Designing an antibody against elongation factor P

The surface this antibody covers, on elongation factor P from Erythrobacteraceae, is made of a short helical turn, pieces of strand and several loops. It mixes charged side chains with prolines and other nonpolar ones. The binder is an Fv, the paired variable domains of a heavy and a light chain.

Target, possibly a single domain of the protein: MTRSLSFAALLGAISSTAFAQGPIDTVLRGPYVCELPGDAAGRAGIPQPDRSFTIESSSRYTAPQGAGTYLRRGVRLDMTSGPRKGEAYLVVRPGFLRERQADGTPGRLRCVLQS

Starting design: VH: QVQLQQSDAELVKPGASVKISCKASGYTSTSDPFHWVKQKPEQGLEWIGYIIPLNGYTKYNEKFKGKATLTADKSSSTAYMQLNSLTSEDSAVYFCKMGLWLYWGQGTTLTVSS VL: DIVMTQSQKFMSTSLGNRVSVTCKASQNVNKYLAWFQQKPGQSPKTLIYSATNRYSGVPDRFTGSGSGTDFTLTINNVQSEDLAEYFCQQVKSYPLTFGGGTKLEIK

Predicted complex (target, then binder):
């Protein structure tokens, strides 16, 4: 029922050094549900449905606010058009994203592919 | 948590303009859209539009195009709604909300009276 | 525009009872529906998002059900603090639209 190991191995096998100056990559397609961290007790995250989005084919996304395009280079994912233009994320692993802050460090928001 | 603080109630004359503010505090992002909603006394709620502070992207209910203008200041996490050419039909409580479903401001009462 | 209809404008009940508030969409909205509670003199508060998910801090006596065009907010074991107006909002299509509201009175 769960085959998540093959996704991690596939993305882990793609070396950023081979494509450091190389071509644009994609992000696993499907709906990403976003959350902020839970309370101090470490409980489940606080859902942020307005921040959620779906990754589509041809480097497109859809979101509650509308559709647009994205660009992935290495671990960086940037929304390049549409109502989410300028949003930035880190691809931590296949299907797991964290918001990227202006200084490049991870933000508090995490977005996880639902399958 | 997010808190949304709106500007104070306004009493204005017909034909004037007004600018209502909504400041967000707490765990927010410039990517979080500010929505605006109108509620007339003993009537339903109407969605006016939204603005995303990060990029200035807006969407308006067609009914409110020309009536409302949405702006934002991402550095202060503040959204603004300007209402123009006011009439008695614009008398209402105006809410901001963050996102589609979660956080509501306290409301700003606008009274348009001659 | 998607019209949201709450056919019952007023409901009256007693403490401990179960009430159901209905909301009907003129078109399929999938699960893109929220329920809000507005107590007199207050701003709305979110109860349910995505048709069935309780927002944090909302008592479990509030449940949302339905998808598509027919939606229900059920309040089990009604309490005195549940005196409020309840309304739905669809968020599938712009313009976003609200139901007309249902005022709940506690006898």

Every structure and outcome here is a model's prediction, and none has been checked by experiment.

Binder residues carry H: for the heavy chain or L: for the light chain, and unprefixed residues belong to the target. Numbering is sequential along each chain and follows no antibody scheme. Each mutant is made from the best design so far, the incumbent, and compared with it. The first incumbent is the starting design, which has no reliably modelled position on the target.

1. What happens when H:L100S puts a small polar residue in CDR-H3? Result: the swap is expected to hurt. Neither the leucine version nor the serine version settles into a dependable pose, so no contacts are available to explain the difference. The starting design remains the incumbent.

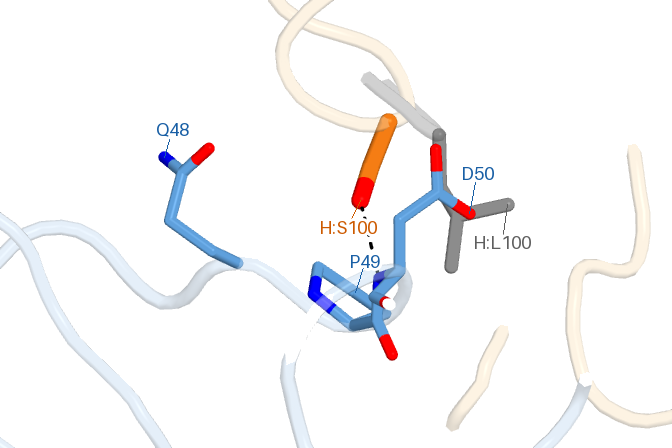
H:L100S near Gln48, Pro49 and Asp50, with the old binder laid onto the new pose; the old side chain is gray, the new one orange and the target's residues blue. In every panel, a dashed line is a polar contact in that particular model; the text counts only contacts that most of the models share.

2. What about H:T28V + H:Y57T, in CDR-H1 and CDR-H2? Result: the pair is predicted to stabilize the complex greatly, and this mutant becomes the incumbent. A well-defined pose now appears, in which H:Thr57 rests against Pro83 and hydrogen-bonds to its backbone. H:Val28 has no lasting contact with the target. A compact side chain at H:57 may let the loop approach more closely than tyrosine does, but the credit cannot be divided between the swaps.

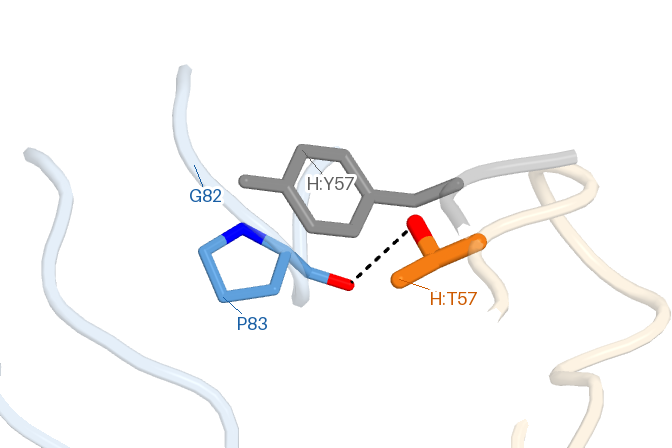
H:Y57T beside Gly82 and Pro83.

3. How does the design take H:Y27T + H:W101Y, which shrink aromatic residues in CDR-H1 and CDR-H3? Result: together they are expected to help, and both are carried forward. H:Tyr27 hydrogen-bonds to Glu99 and the backbone of Arg108, whereas H:Thr27 gives up Glu99 but still bonds to and leans on Arg108. H:Tyr101 keeps the tryptophan's packing on Pro47 and Pro49, without its bond to the Pro47 backbone. Elsewhere, L:Val91 gains contact with Pro49 and L:Tyr94 with Gln65. Better seating of the light chain may outweigh the lost bonds, though neither swap is tried alone.

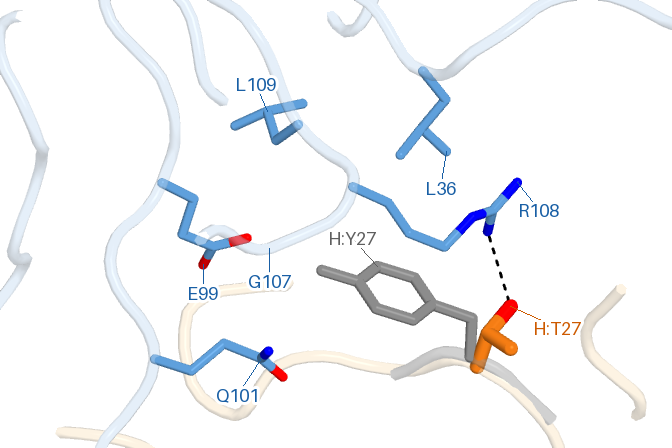
H:Y27T with Leu36, Glu99 and Arg108 among the surrounding target residues.

4. Is there room in CDR-H2 for H:I52F + H:L54F? Result: the model predicts a strongly destabilized complex. In the incumbent, H:Ile52 only grazes Pro83, while H:Leu54 lies on the strand at Gly86 and Glu87. With the phenylalanines, the pose becomes uncertain. Rigid rings may be too bulky here, although either swap could be responsible.

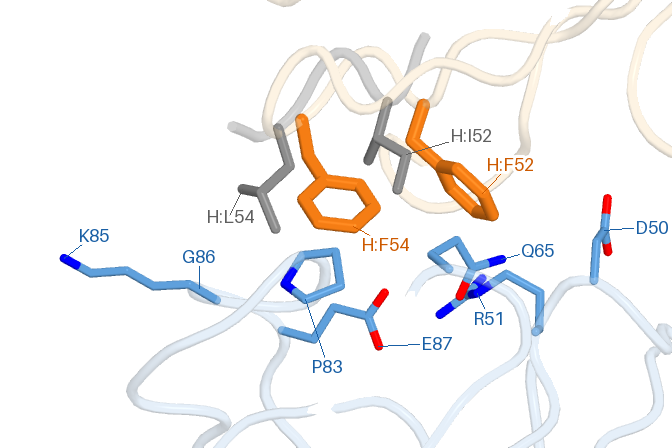
H:I52F + H:L54F near Pro83, Lys85, Gly86 and Glu87.

5. Can leucine stand in for tyrosine in CDR-L3, as in L:Y94L? Result: this is expected to hurt badly. L:Tyr94 packs against Pro64 and Gln65 and hydrogen-bonds to Gln65, but the leucine keeps no consistent hold on the target. H:Pro33 also comes away from Asp50, H:Tyr101 from Pro47 and L:Val91 from Pro49. The tyrosine's reach and polar tip probably anchor this edge and steady the rest.

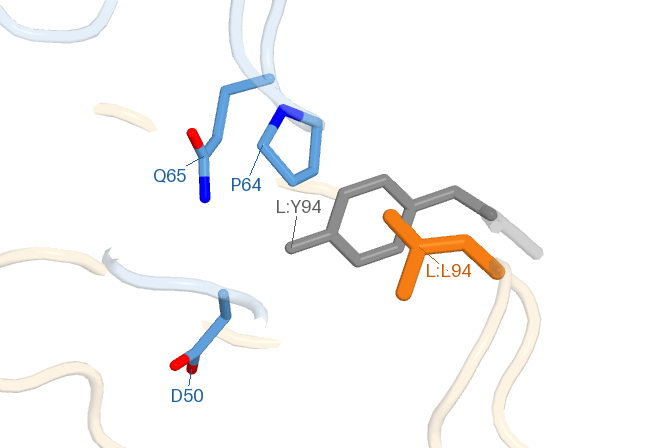
L:Y94L with Asp50, Pro64 and Gln65.

6. What follows from H:H35Y + H:T57A, in CDR-H1 and CDR-H2? Result: predicted stability is essentially unchanged, and the incumbent stays. H:Tyr35 preserves the histidine's hydrogen bond to Asp50 and adds packing there. H:Ala57 loses the threonine's backbone bond and only brushes Pro83, while L:Val91 slips off Pro49. A gain may be cancelling a loss, or both swaps may matter little.

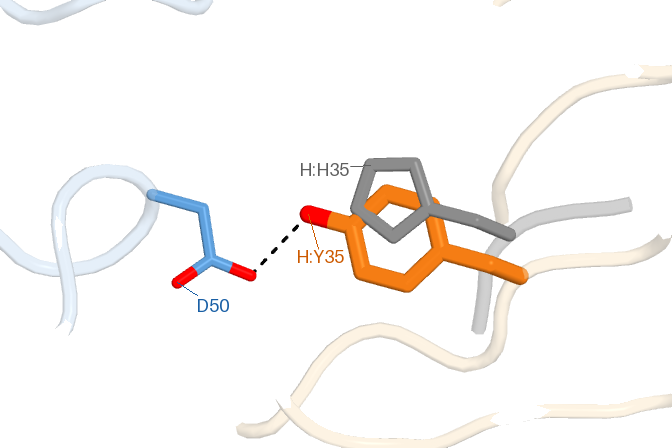
H:H35Y next to Asp50.

7. How does a positive charge in CDR-H3 fare, with H:L100K? Result: a large destabilization is predicted. H:Leu100 packs against Asp50, so lysine might seem a natural salt-bridge partner, yet the mutant has no trustworthy pose. The position probably needs leucine's nonpolar bulk, and stripping water from a lysine could cost more than the nearby acid repays. That reading also fits the serine in mutant 1.

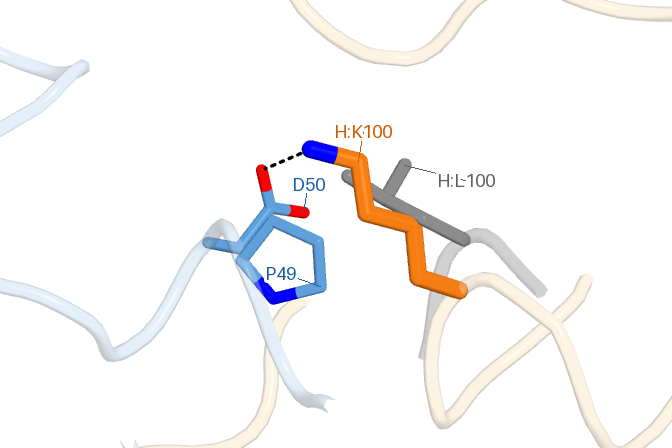
H:L100K beside Pro49 and Asp50.

8. What if H:G99P + H:L100G alter the backbone freedom of CDR-H3? Result: the combination is expected to hurt severely. The incumbent's H:Gly99 makes glancing contact with Gln48, next to H:Leu100 on Asp50, and the mutant cannot be placed with confidence. Proline restricts the backbone while glycine loosens it and removes the leucine's packing, so either could upset the loop.

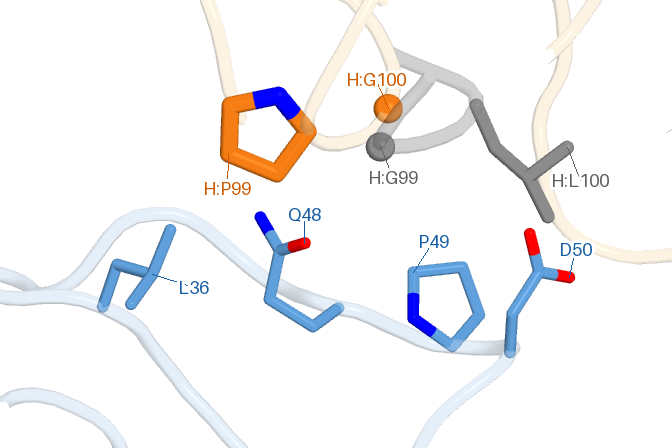
H:G99P + H:L100G near Leu36, Gln48, Pro49 and Asp50.

9. Does CDR-H3 accept a branched side chain in place of a ring, with H:Y101I? Result: the swap is predicted to destabilize the complex sharply. H:Tyr101 covers Pro47 and Pro49, whereas isoleucine packs on Ile46 instead. New hydrogen bonds link the H:Ser31 backbone to Arg51, the H:Gly99 backbone to Gln48, and L:Tyr49 to the Ala44 backbone. However, H:Pro33 and H:Leu100 leave Asp50, and L:Val91 leaves Pro49. Aromatic faces pack well against proline, which may be why both tryptophan and tyrosine reach these prolines and isoleucine does not.

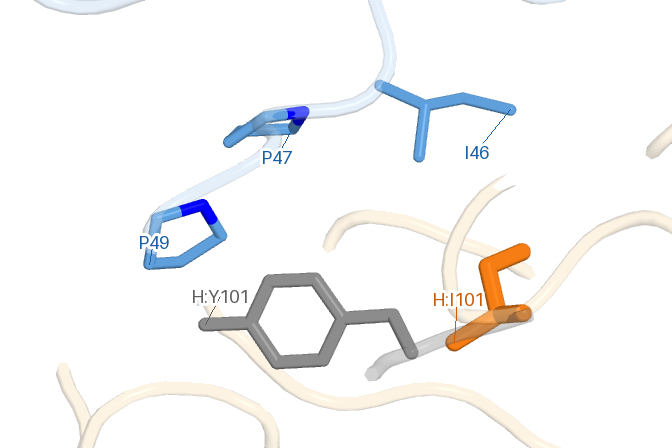
H:Y101I with Ile46, Pro47 and Pro49.

10. What does the same exchange do in CDR-L1, as L:Y32I? Result: it is predicted to stabilize the complex, and the mutant takes over as incumbent. Tyrosine and isoleucine both pack on Pro49, so the contacts alone do not explain the gain. The smaller nonpolar side chain may simply fit better beside a proline that H:Tyr101 and L:Val91 also touch.

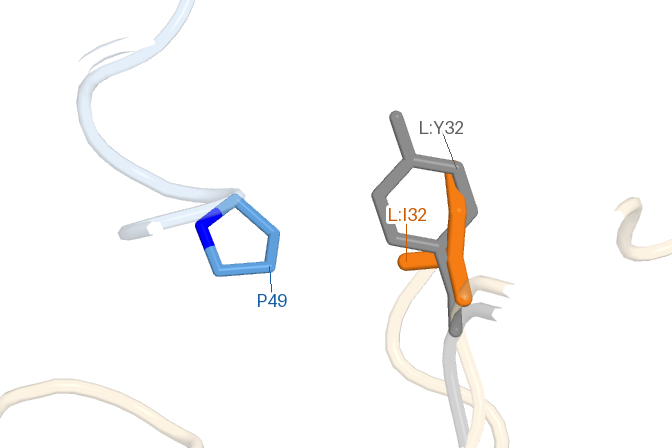
L:Y32I against Pro49.

11. And L:V91H, which brings a polar ring into CDR-L3? Result: the model expects it to hurt considerably. Histidine packs on Pro49 as valine does, and H:Leu100 now reaches that proline too. But L:Ile32 loses Pro49, H:Tyr101 loses Pro47 and L:Tyr94 loses Pro64. The larger residue seems to keep its own contact by displacing its neighbours.

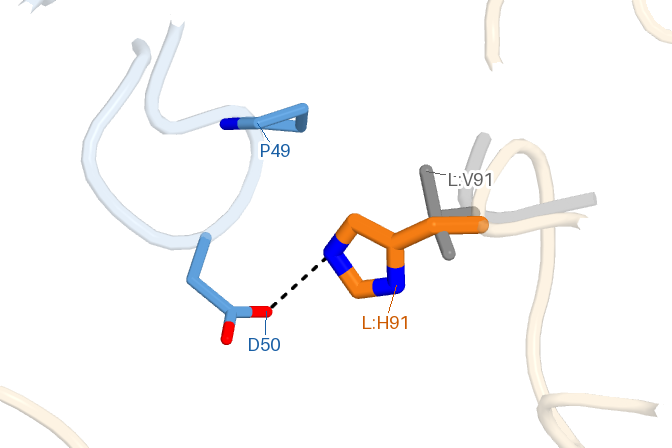
L:V91H near Pro49 and Asp50.

12. What comes of adding charges to CDR-H2 and CDR-L2 with H:L54D + L:Y55R? Result: the complex is predicted to be far less stable. H:Leu54 packs on Gly86 and Glu87, and L:Tyr55 on Ile46, but with both replaced no clear pose emerges. Aspartate could be repelled by Glu87, and arginine is a poor match for nonpolar Ile46. Their separate effects are unknown.

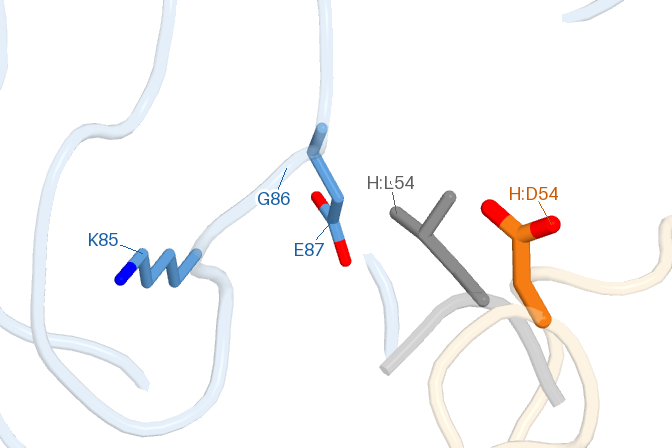
H:L54D facing Lys85, Gly86 and Glu87.

13. How do longer side chains in CDR-H1 behave, with H:T27R + H:D32E? Result: they are expected to hurt a great deal. H:Arg27 forfeits the threonine's bond and packing with Arg108, plausibly because the arginines repel. H:Glu32 keeps the aspartate's salt bridge to Arg51 but brings its negative charge close to Asp50. New packing of H:Leu100 on Pro49 and H:Leu102 on Leu36 does not compensate. Either swap, or both, may be at fault.

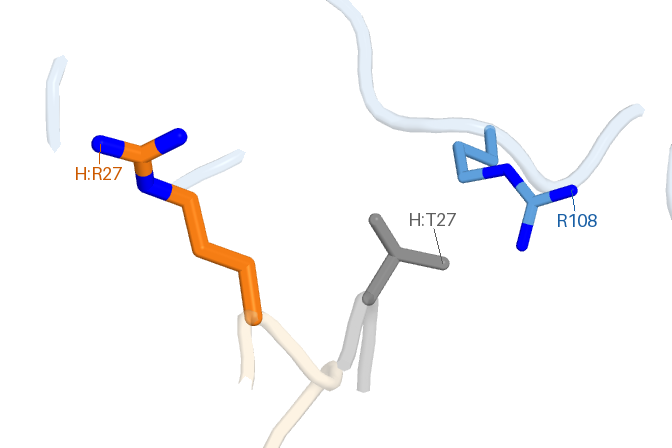
H:T27R near Arg108.

14. What is the effect of an acid in the light-chain framework, L:Y49E? Result: the prediction is a steep loss of stability. L:Tyr49 hydrogen-bonds to Arg43 and packs on Ile46 and Pro47. Glutamate forms a salt bridge with Arg43 and keeps Pro47, but lets go of Ile46. H:Tyr101 also loses Pro47, L:Ile32 loses Pro49, and H:Thr27 loses its bond to Arg108. The ring's broad packing appears to be worth more than the charge pair.

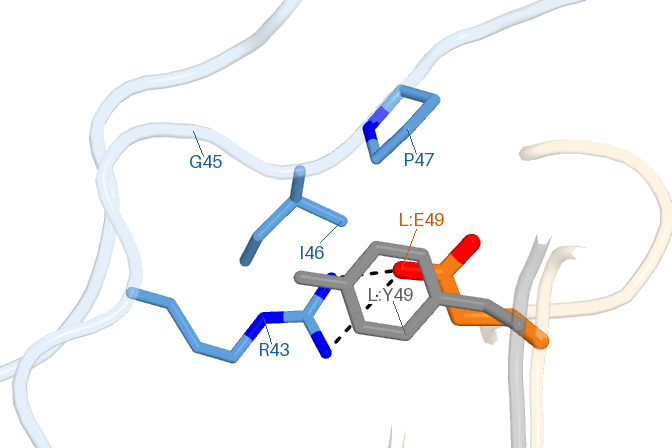
L:Y49E with Arg43, Gly45, Ile46 and Pro47.

15. Where do H:T57L + L:S50D, in CDR-H2 and CDR-L2, leave the design? Result: they are predicted to destabilize it heavily. In the incumbent, H:Thr57 bonds to and packs on Pro83, and L:Ser50 just skims Pro47. The mutant lacks a reliable pose. Leucine has no hydroxyl and may crowd Pro83, while aspartate places a charge by a nonpolar patch, so either could account for the loss.

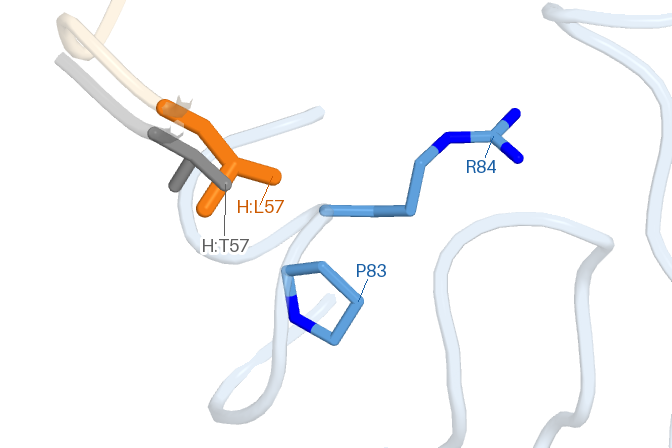
H:T57L near Pro83 and Arg84, with the mutant laid onto the earlier design's pose.

16. What happens when H:D32A removes a charge from CDR-H1? Result: this is expected to do substantial harm. Alanine still touches Arg51 but cannot form the aspartate's salt bridge, and H:Thr27 loses its hydrogen bond to Arg108. Since this swap comes alone, it suggests that the charge pair matters and helps position the loop.

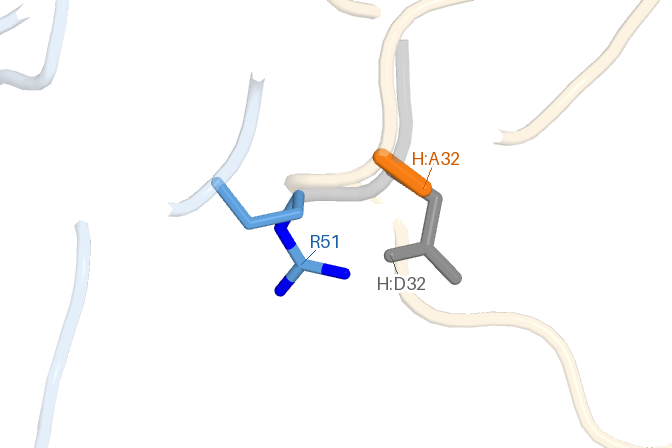
H:D32A beside Arg51.

17. How does a larger, nonpolar residue in CDR-L2 fare, with L:S50L? Result: the swap is predicted to destabilize the complex greatly. Leucine turns the serine's light touch on Pro47 into no persistent contact at all. H:Leu100 gains Pro49, but H:Tyr101 parts from Pro47 and L:Tyr55 from Ile46. The extra bulk may shift the binder off this strand, and a need for a small residue would also fit mutant 15.

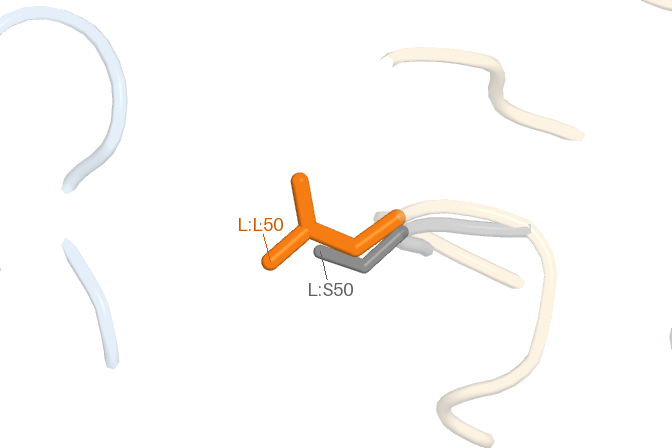
L:S50L, with the old binder laid onto the new pose and no target residue close enough to draw.

The best design overall is mutant 10, which carries H:Y27T + H:T28V + H:Y57T + H:W101Y + L:Y32I. It is predicted to form a far more stable complex than the starting design, with a confidently modelled interface.

Final design: VH: QVQLQQSDAELVKPGASVKISCKASGTVSTSDPFHWVKQKPEQGLEWIGYIIPLNGTTKYNEKFKGKATLTADKSSSTAYMQLNSLTSEDSAVYFCKMGLYLYWGQGTTLTVSS VL: DIVMTQSQKFMSTSLGNRVSVTCKASQNVNKILAWFQQKPGQSPKTLIYSATNRYSGVPDRFTGSGSGTDFTLTINNVQSEDLAEYFCQQVKSYPLTFGGGTKLEIK

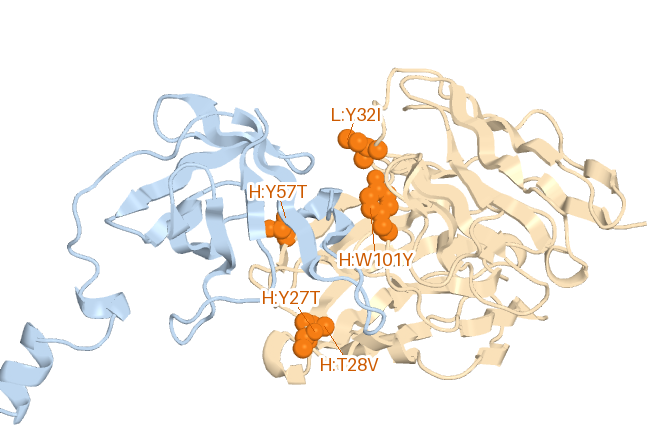
The whole final complex, with the target pale blue, the binder pale orange and the side chains that differ from the start as orange spheres.

What, then, does this target want from a binder? The predictions favor close packing over Ile46, Pro47 and Pro49. That means aromatic rings at H:101 and L:49, compact nonpolar side chains at L:32 and L:91, and a small residue at L:50, with L:Tyr55 and H:Leu102 also covering Ile46. On the helical turn, they favor leucine at H:100 against Asp50, a hydrogen-bonding residue at H:35, and aspartate at H:32 to pair with Arg51.

Around the rim, they favor tyrosine at L:94 for Pro64 and Gln65. On evidence from paired swaps only, they also favor a small residue such as threonine at H:57 by Pro83, leucine at H:54 on Gly86 and Glu87, and threonine at H:27 by Arg108. Further hydrogen bonds in the final model, from H:Ser29, H:Asn55, L:Ser56 and the L:Arg54 backbone, are not probed by any swap.

The predictions argue against adding bulk at L:50 or L:91, placing like charges together, and trading a well-packed side chain for a charge just because an opposite charge lies nearby. Above all, they favor swaps that leave the neighbouring contacts around Pro47 and Pro49 intact.